Client: The target is a transcriptional regulator from unclassified Roseburia, possibly just one domain of it.

Target sequence: MTEAGKGAEEIQDIFLKNVAMFQKVCDRIQFEGLSRSEFAMLHMIHNKKDEMGKLTLSELASFLEVSSPAVSRMIKTLEDKKYIVKSPSEKDRRISYVALSPEGEALYESCAERMRSVGDRTMEAMGREDMIRMLELLQRFFKTFEKELDKDTK

Starting binder: MKFNFTEEEKEEARKAARNAREFAQFFKDDAKKRGFKSKGGEYSLVMYAVLSLFYILSTIFANL

Co-folded model of the target and the binder:
């Protein structure tokens, strides 16, 4: 058994190292002139378009869980870079649809393939045994949590 | 048990949480696209699980 203060410092140190390691990974991933948030927006537009390839600004803000002004600013930036095209709705001109331009689609696909490749190679290097071990630790956490909750009903 | 994060450490955790959320969304969608039973889909599903857990932990610690 460790002292309570020492245990908290060890957990805190491990977590902070994980934050630092993750931020290094994020800084190393190249998005070819896009910010990470801009890539996330291109991904959402690419992935969530309706059958006609149209997604409203309102729907996009909802999916990204970002304010309408913030979405509008990011859209303006990407439109100026010619990666996004806006068009008004025929039924209600107050509604704007967004779509990726051909240039935006090409850039998205390049970045997406890079992300996919790094993810696949990381998991391959980790190996299936370690992937399963990580999932089993999460399972044990939930079982323990449930056991401790049962104590409260007594 | 007490956690004593500086404001700088909390801000780094907030940045990490935002990045993890965005990457997790990509891998979730990629797992669905490639199929959960395929080798690539399994890889993306595990990426999603790890990043989601890290997102939750980072968010919790940033608010301590």

Consultant: All the structures and binding changes here come from computation, not measurement.

Client: What happens with isoleucine in place of the binder's Phe27 and tyrosine in place of its Phe54?

Consultant: The calculation disfavors this mutant. Phe27, on the binder's first helix, rests against the target's Met115 and Gly119, while isoleucine finds no steady partner. Phe54, on the second helix, meets the target's Asn18, Val19 and Phe22, but tyrosine keeps only Phe22. Lost packing at either site could explain the result.

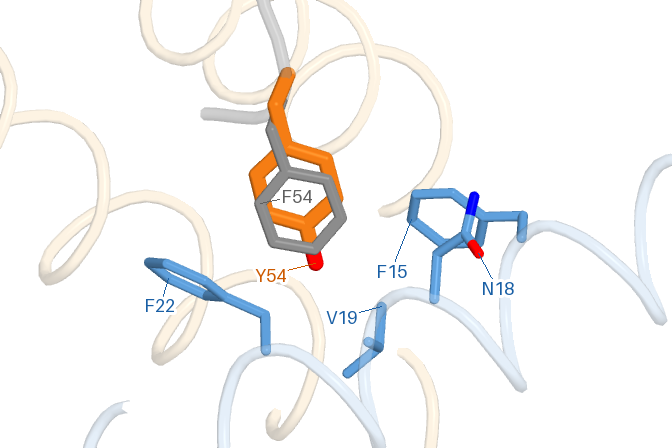
Tyrosine (new, orange) in place of binder Phe54 (old, gray), with target Phe15, Asn18, Val19 and Phe22 in blue. Here and below, any dashes link polar atoms that lie close in one sampled model; the text follows the consensus of the predictions, so the two can differ.

Client: And isoleucine in place of Glu22, on the binder's first helix?

Consultant: Predicted binding is stronger, and this becomes the working design. Glutamate packs against the target's Ala40 but makes no salt bridge. Isoleucine keeps that contact and adds the target's Arg36. A nonpolar branch probably suits alanine's methyl group and arginine's hydrocarbon stem better than an unpaired charge does.

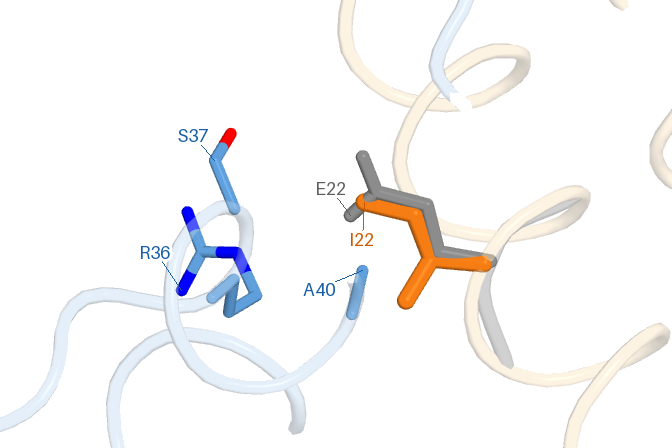
Isoleucine in place of binder Glu22, beside target Arg36, Ser37 and Ala40.

Client: What about lysine in place of the binder's neighboring Arg21?

Consultant: It ranks about level with the working design, so Arg21 stays. Both side chains form a salt bridge with the target's Glu65 and a hydrogen bond to the backbone of its Phe63. Packing shifts from Glu65 to Phe63, but either positive residue seems to serve.

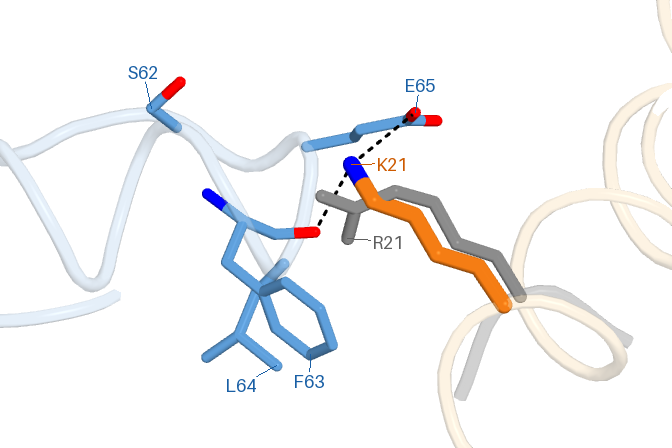
Lysine in place of binder Arg21, with target Phe63, Leu64 and Glu65.

Client: How does leucine in place of the binder's Lys15 fare?

Consultant: The prediction hardly moves, and the swap is left out. This first-helix lysine only grazes the target's Gln23, as does leucine, so the added hydrophobic surface has little to cover.

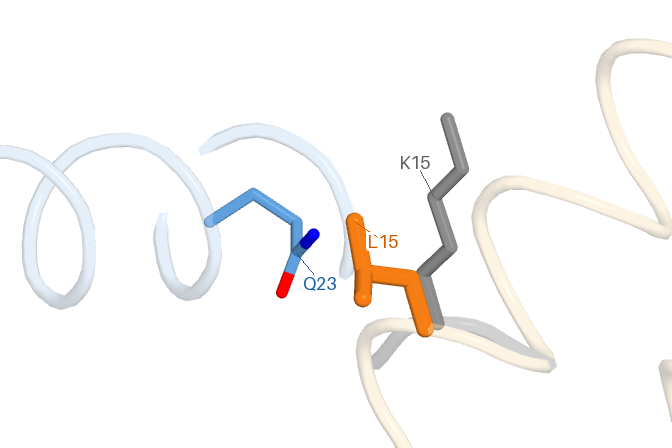
Leucine in place of binder Lys15, near target Gln23.

Client: On the binder's second helix, what does isoleucine in place of Leu57 do?

Consultant: It comes out about even in the prediction, so leucine remains. Isoleucine settles against the target's Phe15, which leucine only brushes, while the binder's Ala16 loses touch with the target's Phe22. The closer local fit brings no net benefit.

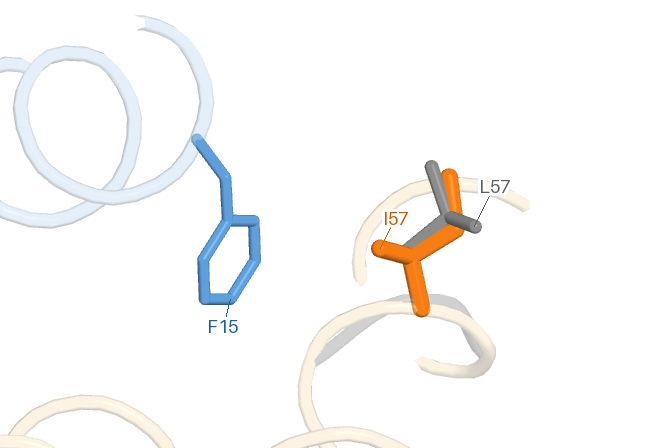
Isoleucine in place of binder Leu57, beside target Phe15.

Client: Suppose we put asparagine in place of the binder's Lys15?

Consultant: Predicted binding is essentially unchanged, and lysine stays. Asparagine also just skims the target's Gln23. Charged, nonpolar and neutral polar residues all fare alike here, suggesting a position at the margin of the interface.

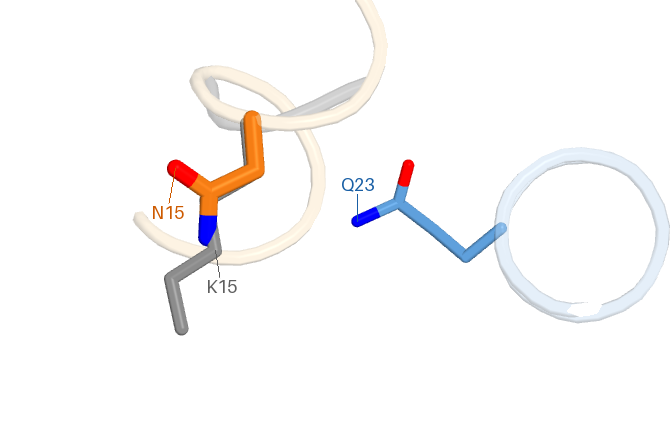
Asparagine in place of binder Lys15, near target Gln23.

Client: What if the binder has isoleucine in place of Phe27 together with valine in place of Phe54?

Consultant: This mutant ranks lower than the working design. Isoleucine again gives up the target's Met115 and Gly119, and the small valine reaches its Phe22 but not Asn18 or Val19. The binder's Phe23 also loses the target's Phe22. Both mutants at position 54 carry Ile27, so we cannot tell how much that position matters alone.

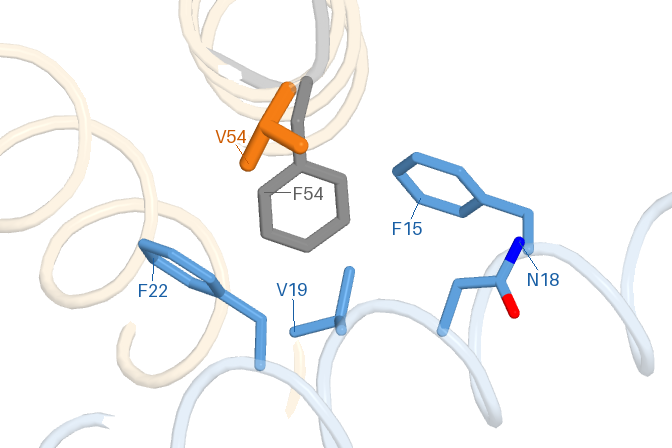
Valine in place of binder Phe54, with target Phe15, Asn18, Val19 and Phe22.

Client: How about isoleucine in place of Glu9, early in the binder's first helix?

Consultant: The calculation has no real preference, so Glu9 is retained. Glutamate lies against the target's Leu16, whereas isoleucine makes only glancing contact, and the binder's Phe5 loses Leu16 too. A nonpolar neighbor does not guarantee that a nonpolar swap will fit.

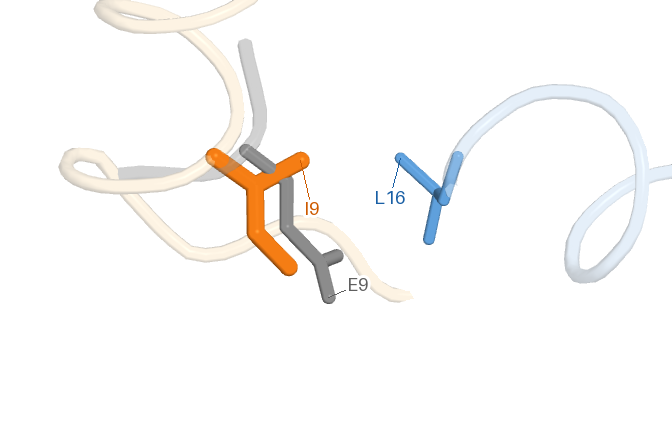
Isoleucine in place of binder Glu9, near target Leu16.

Client: What comes of methionine in place of Phe26 and arginine in place of Lys33, both on the binder's first helix?

Consultant: The pair comes out behind in the prediction. Phe26 sits among the target's Phe39, His43, Ala112 and Met115; flexible methionine misses Ala112 and has no ring to offer the aromatic neighbors. Arg33 loses lysine's hydrogen bond to the target's His46 and lies near its Arg116, a like charge. Looser packing, repulsion or both may be responsible.

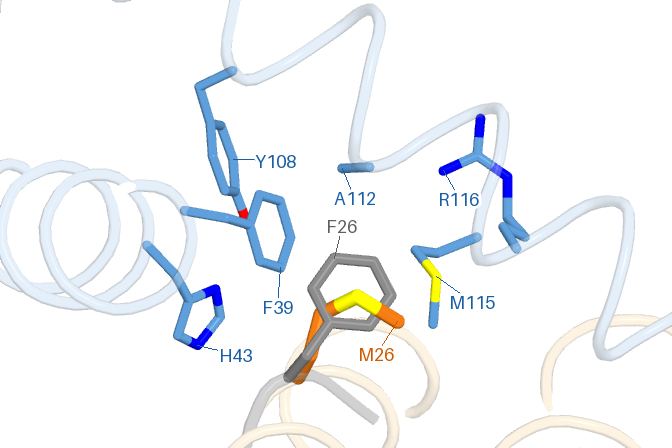
Methionine in place of binder Phe26, among target Phe39, His43, Ala112 and Met115.

Client: And serine in place of Ile22 with tyrosine in place of Asp30, on that same helix?

Consultant: By the model, this mutant is less likely to bind. Serine drops the target's Arg36 and scarcely reaches its Ala40, and the binder's Asn19 loses its hydrogen bond and packing with Arg36. Tyrosine packs against the target's Arg116 and hydrogen-bonds to it, but cannot reproduce aspartate's salt bridge. Either swap could be costly.

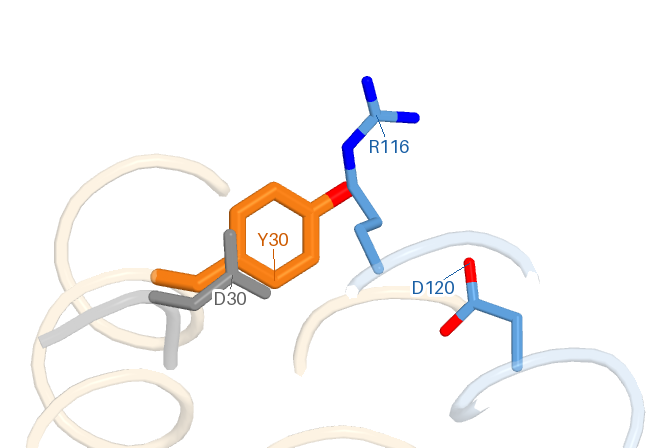
Tyrosine in place of binder Asp30, with target Arg116 and Asp120.

Client: In the binder's opening loop, what does leucine in place of Phe3 do?

Consultant: It ranks about the same and is not adopted. The phenylalanine leans on the target's Gln12, while leucine has no lasting target contact. That interaction apparently contributes little.

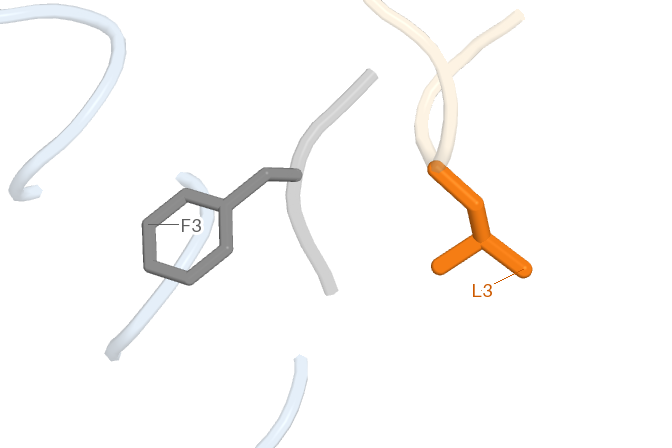
Leucine in place of binder Phe3, with the old binder laid onto the new pose and no target residue near enough to draw.

Client: And isoleucine in place of the binder's Phe3?

Consultant: Predicted binding holds steady, so the working design stands. Isoleucine only brushes the target's Gln12, again suggesting that the ring is dispensable.

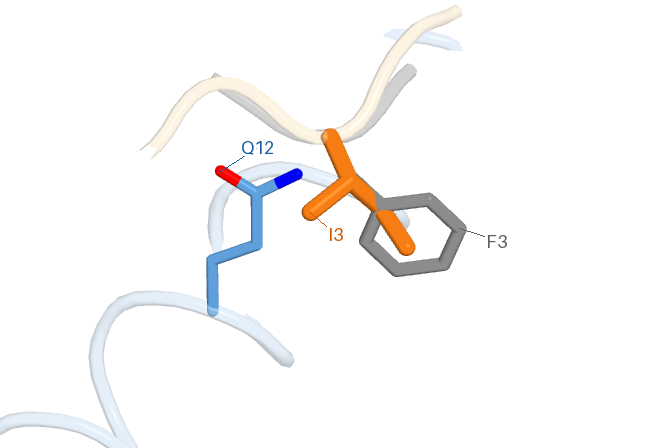
Isoleucine in place of binder Phe3, near target Gln12.

Client: What about tyrosine in place of the binder's Phe5, in the same loop?

Consultant: This is neither favored nor disfavored by the calculation, and Phe5 stays. Phenylalanine touches the target's Gln12, Phe15 and Leu16, while tyrosine, with its extra hydroxyl, keeps only Gln12. The contacts do not explain why that loss goes unpenalized.

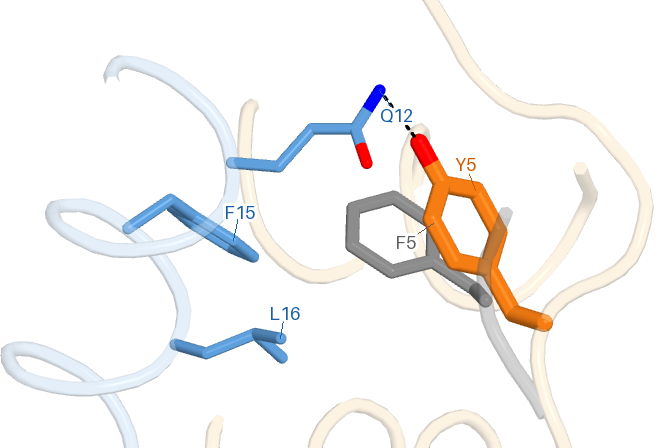
Tyrosine in place of binder Phe5, with target Gln12, Phe15 and Leu16.

Client: How does the binder do with lysine in place of Leu57 and tryptophan in place of Phe61, near the end of its second helix?

Consultant: Predicted binding is weaker. Lysine packs on the target's Phe15 where leucine merely grazes it, and tryptophan keeps Phe15 while adding the target's Gln12. Those gains do not account for the outcome. A charge beside a nonpolar patch or an oversized ring might, but the swaps cannot be separated.

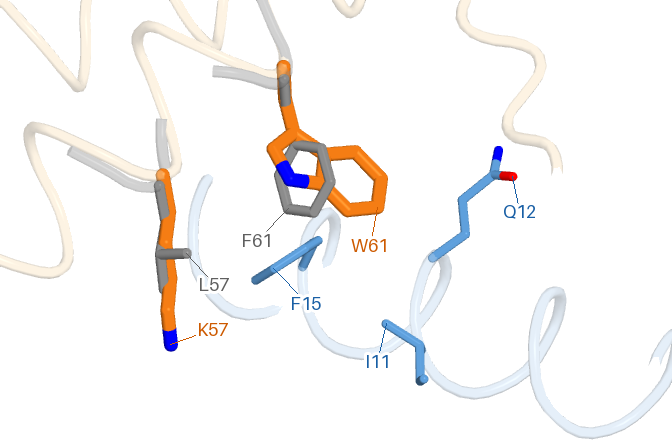
Tryptophan in place of binder Phe61 and lysine in place of Leu57, with target Ile11, Gln12 and Phe15.

Client: What about tyrosine in place of the binder's Lys33 and arginine in place of its Ser58?

Consultant: The calculation disfavors that combination. Tyrosine forfeits the hydrogen bond to the target's His46 and hardly touches its Arg116. On the second helix, Ser58 packs against the target's Phe15, whereas arginine reaches instead for a salt bridge with its Glu65. The new charge pair seemingly fails to make up for what is lost.

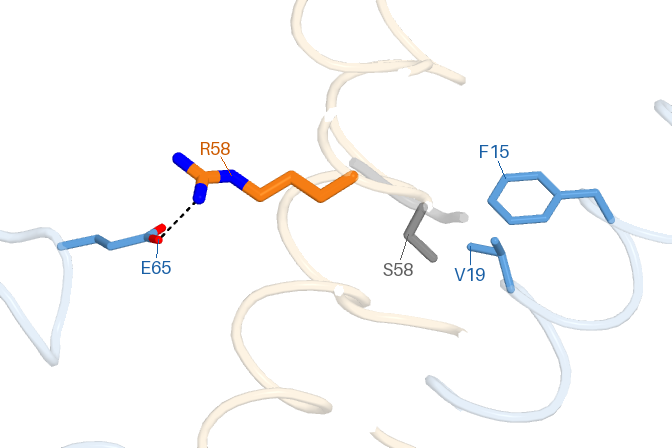
Arginine in place of binder Ser58, with target Phe15, Val19 and Glu65.

Client: And isoleucine in place of Lys39, at the start of the binder's second helix?

Consultant: It comes out level in the prediction, and lysine is kept. The salt bridge to the target's Glu124 disappears with nothing replacing it, as does the hydrogen bond from the binder's Tyr43 to that glutamate. These polar links may add little because water competes for them.

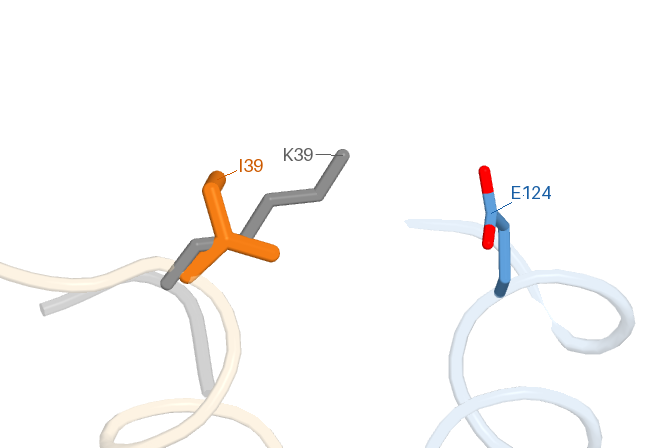
Isoleucine in place of binder Lys39, near target Glu124.

Client: What does tryptophan in place of the binder's Phe3 give?

Consultant: By the model, it is about as likely to bind, so Phe3 remains. The larger ring rests on the target's Gln12 just as phenylalanine does. This loop position seems indifferent to the size of its hydrophobic side chain.

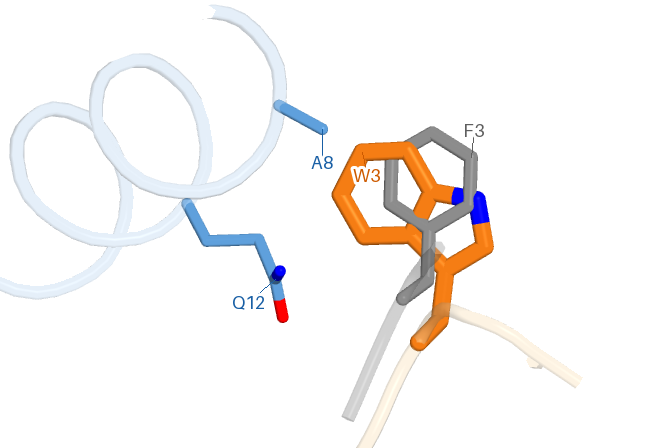
Tryptophan in place of binder Phe3, with target Ala8 and Gln12.

Client: How about glutamine in place of the binder's Glu9?

Consultant: The ranking barely shifts, and the swap is not carried forward. Glutamine has a similar shape and preserves the packing on the target's Leu16. As with isoleucine, removing the charge makes little difference.

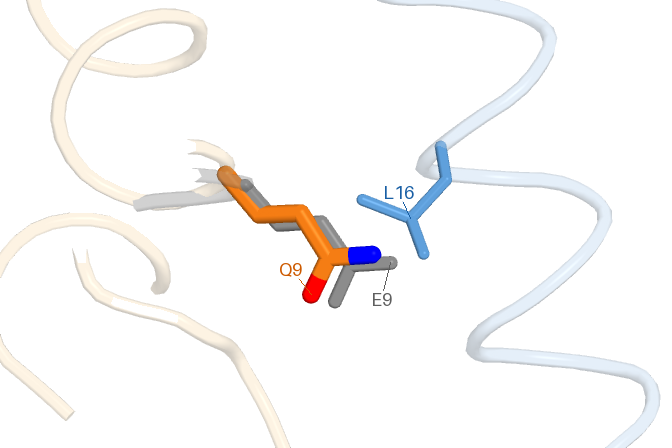
Glutamine in place of binder Glu9, beside target Leu16.

Client: What happens with methionine in place of Ala13 on the binder's first helix, and asparagine in place of Ser58 on its second?

Consultant: This mutant comes out ahead in the prediction, and both swaps enter the working design. Old and new side chains all touch the target's Phe15, but the new ones are larger. The binder's Phe54 and Leu57 now pack on that ring too, and its Glu12 gains a hydrogen bond to the target's Gln23. A snugger enclosure of Phe15 is a plausible reason, though neither swap can be credited alone.

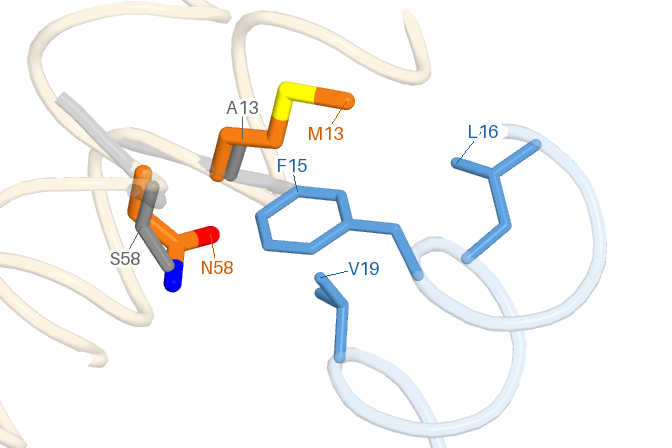
Methionine in place of binder Ala13 and asparagine in place of Ser58, with target Phe15, Leu16 and Val19.

Client: Which design is best overall?

Consultant: That last one, which carries Met13, Ile22 and Asn58. It ranks higher than the start, and its interface is predicted with confidence.

Final binder: MKFNFTEEEKEEMRKAARNARIFAQFFKDDAKKRGFKSKGGEYSLVMYAVLSLFYILNTIFANL

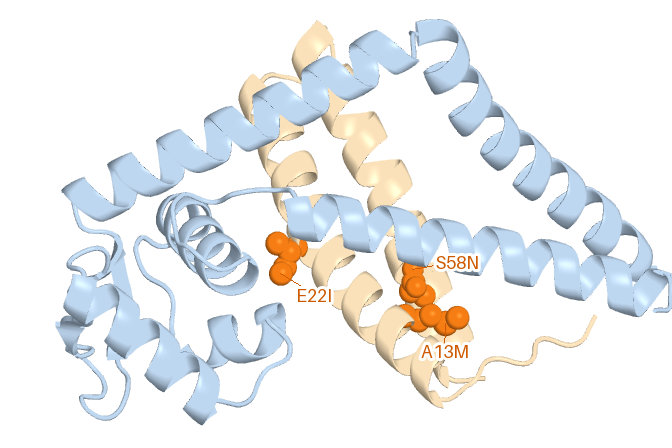
The final complex, with the target pale blue, the binder pale orange and the side chains that differ from the start as orange spheres.

Client: So what does this target want from a binder?

Consultant: The predictions favor close, largely nonpolar packing from both helices. At binder position 22, they prefer isoleucine against the target's Arg36 and Ala40, the only gain traced to a single swap. Around the target's Phe15, they favor Met13 and Asn58 together, alongside the binder's Phe54, Leu57 and Phe61.

The binder's Phe23, Phe26 and Phe27 gather on the target's Met115, and its Tyr43, Val46 and Met47 on Met123. Binder Arg21, for which lysine also serves, pairs with the target's Glu65, and binder Asp30 with its Arg116. Binder positions 3, 5, 9, 15 and 39 tolerate the swaps tried but gain nothing.

The disfavored mutants all carry paired swaps, so the warnings are tentative. They argue against replacing the binder's rings at 26, 27 and 54, shrinking Ile22, removing the charge at 30, exchanging Lys33, or bringing long positive side chains or a bulkier ring to the target's Phe15.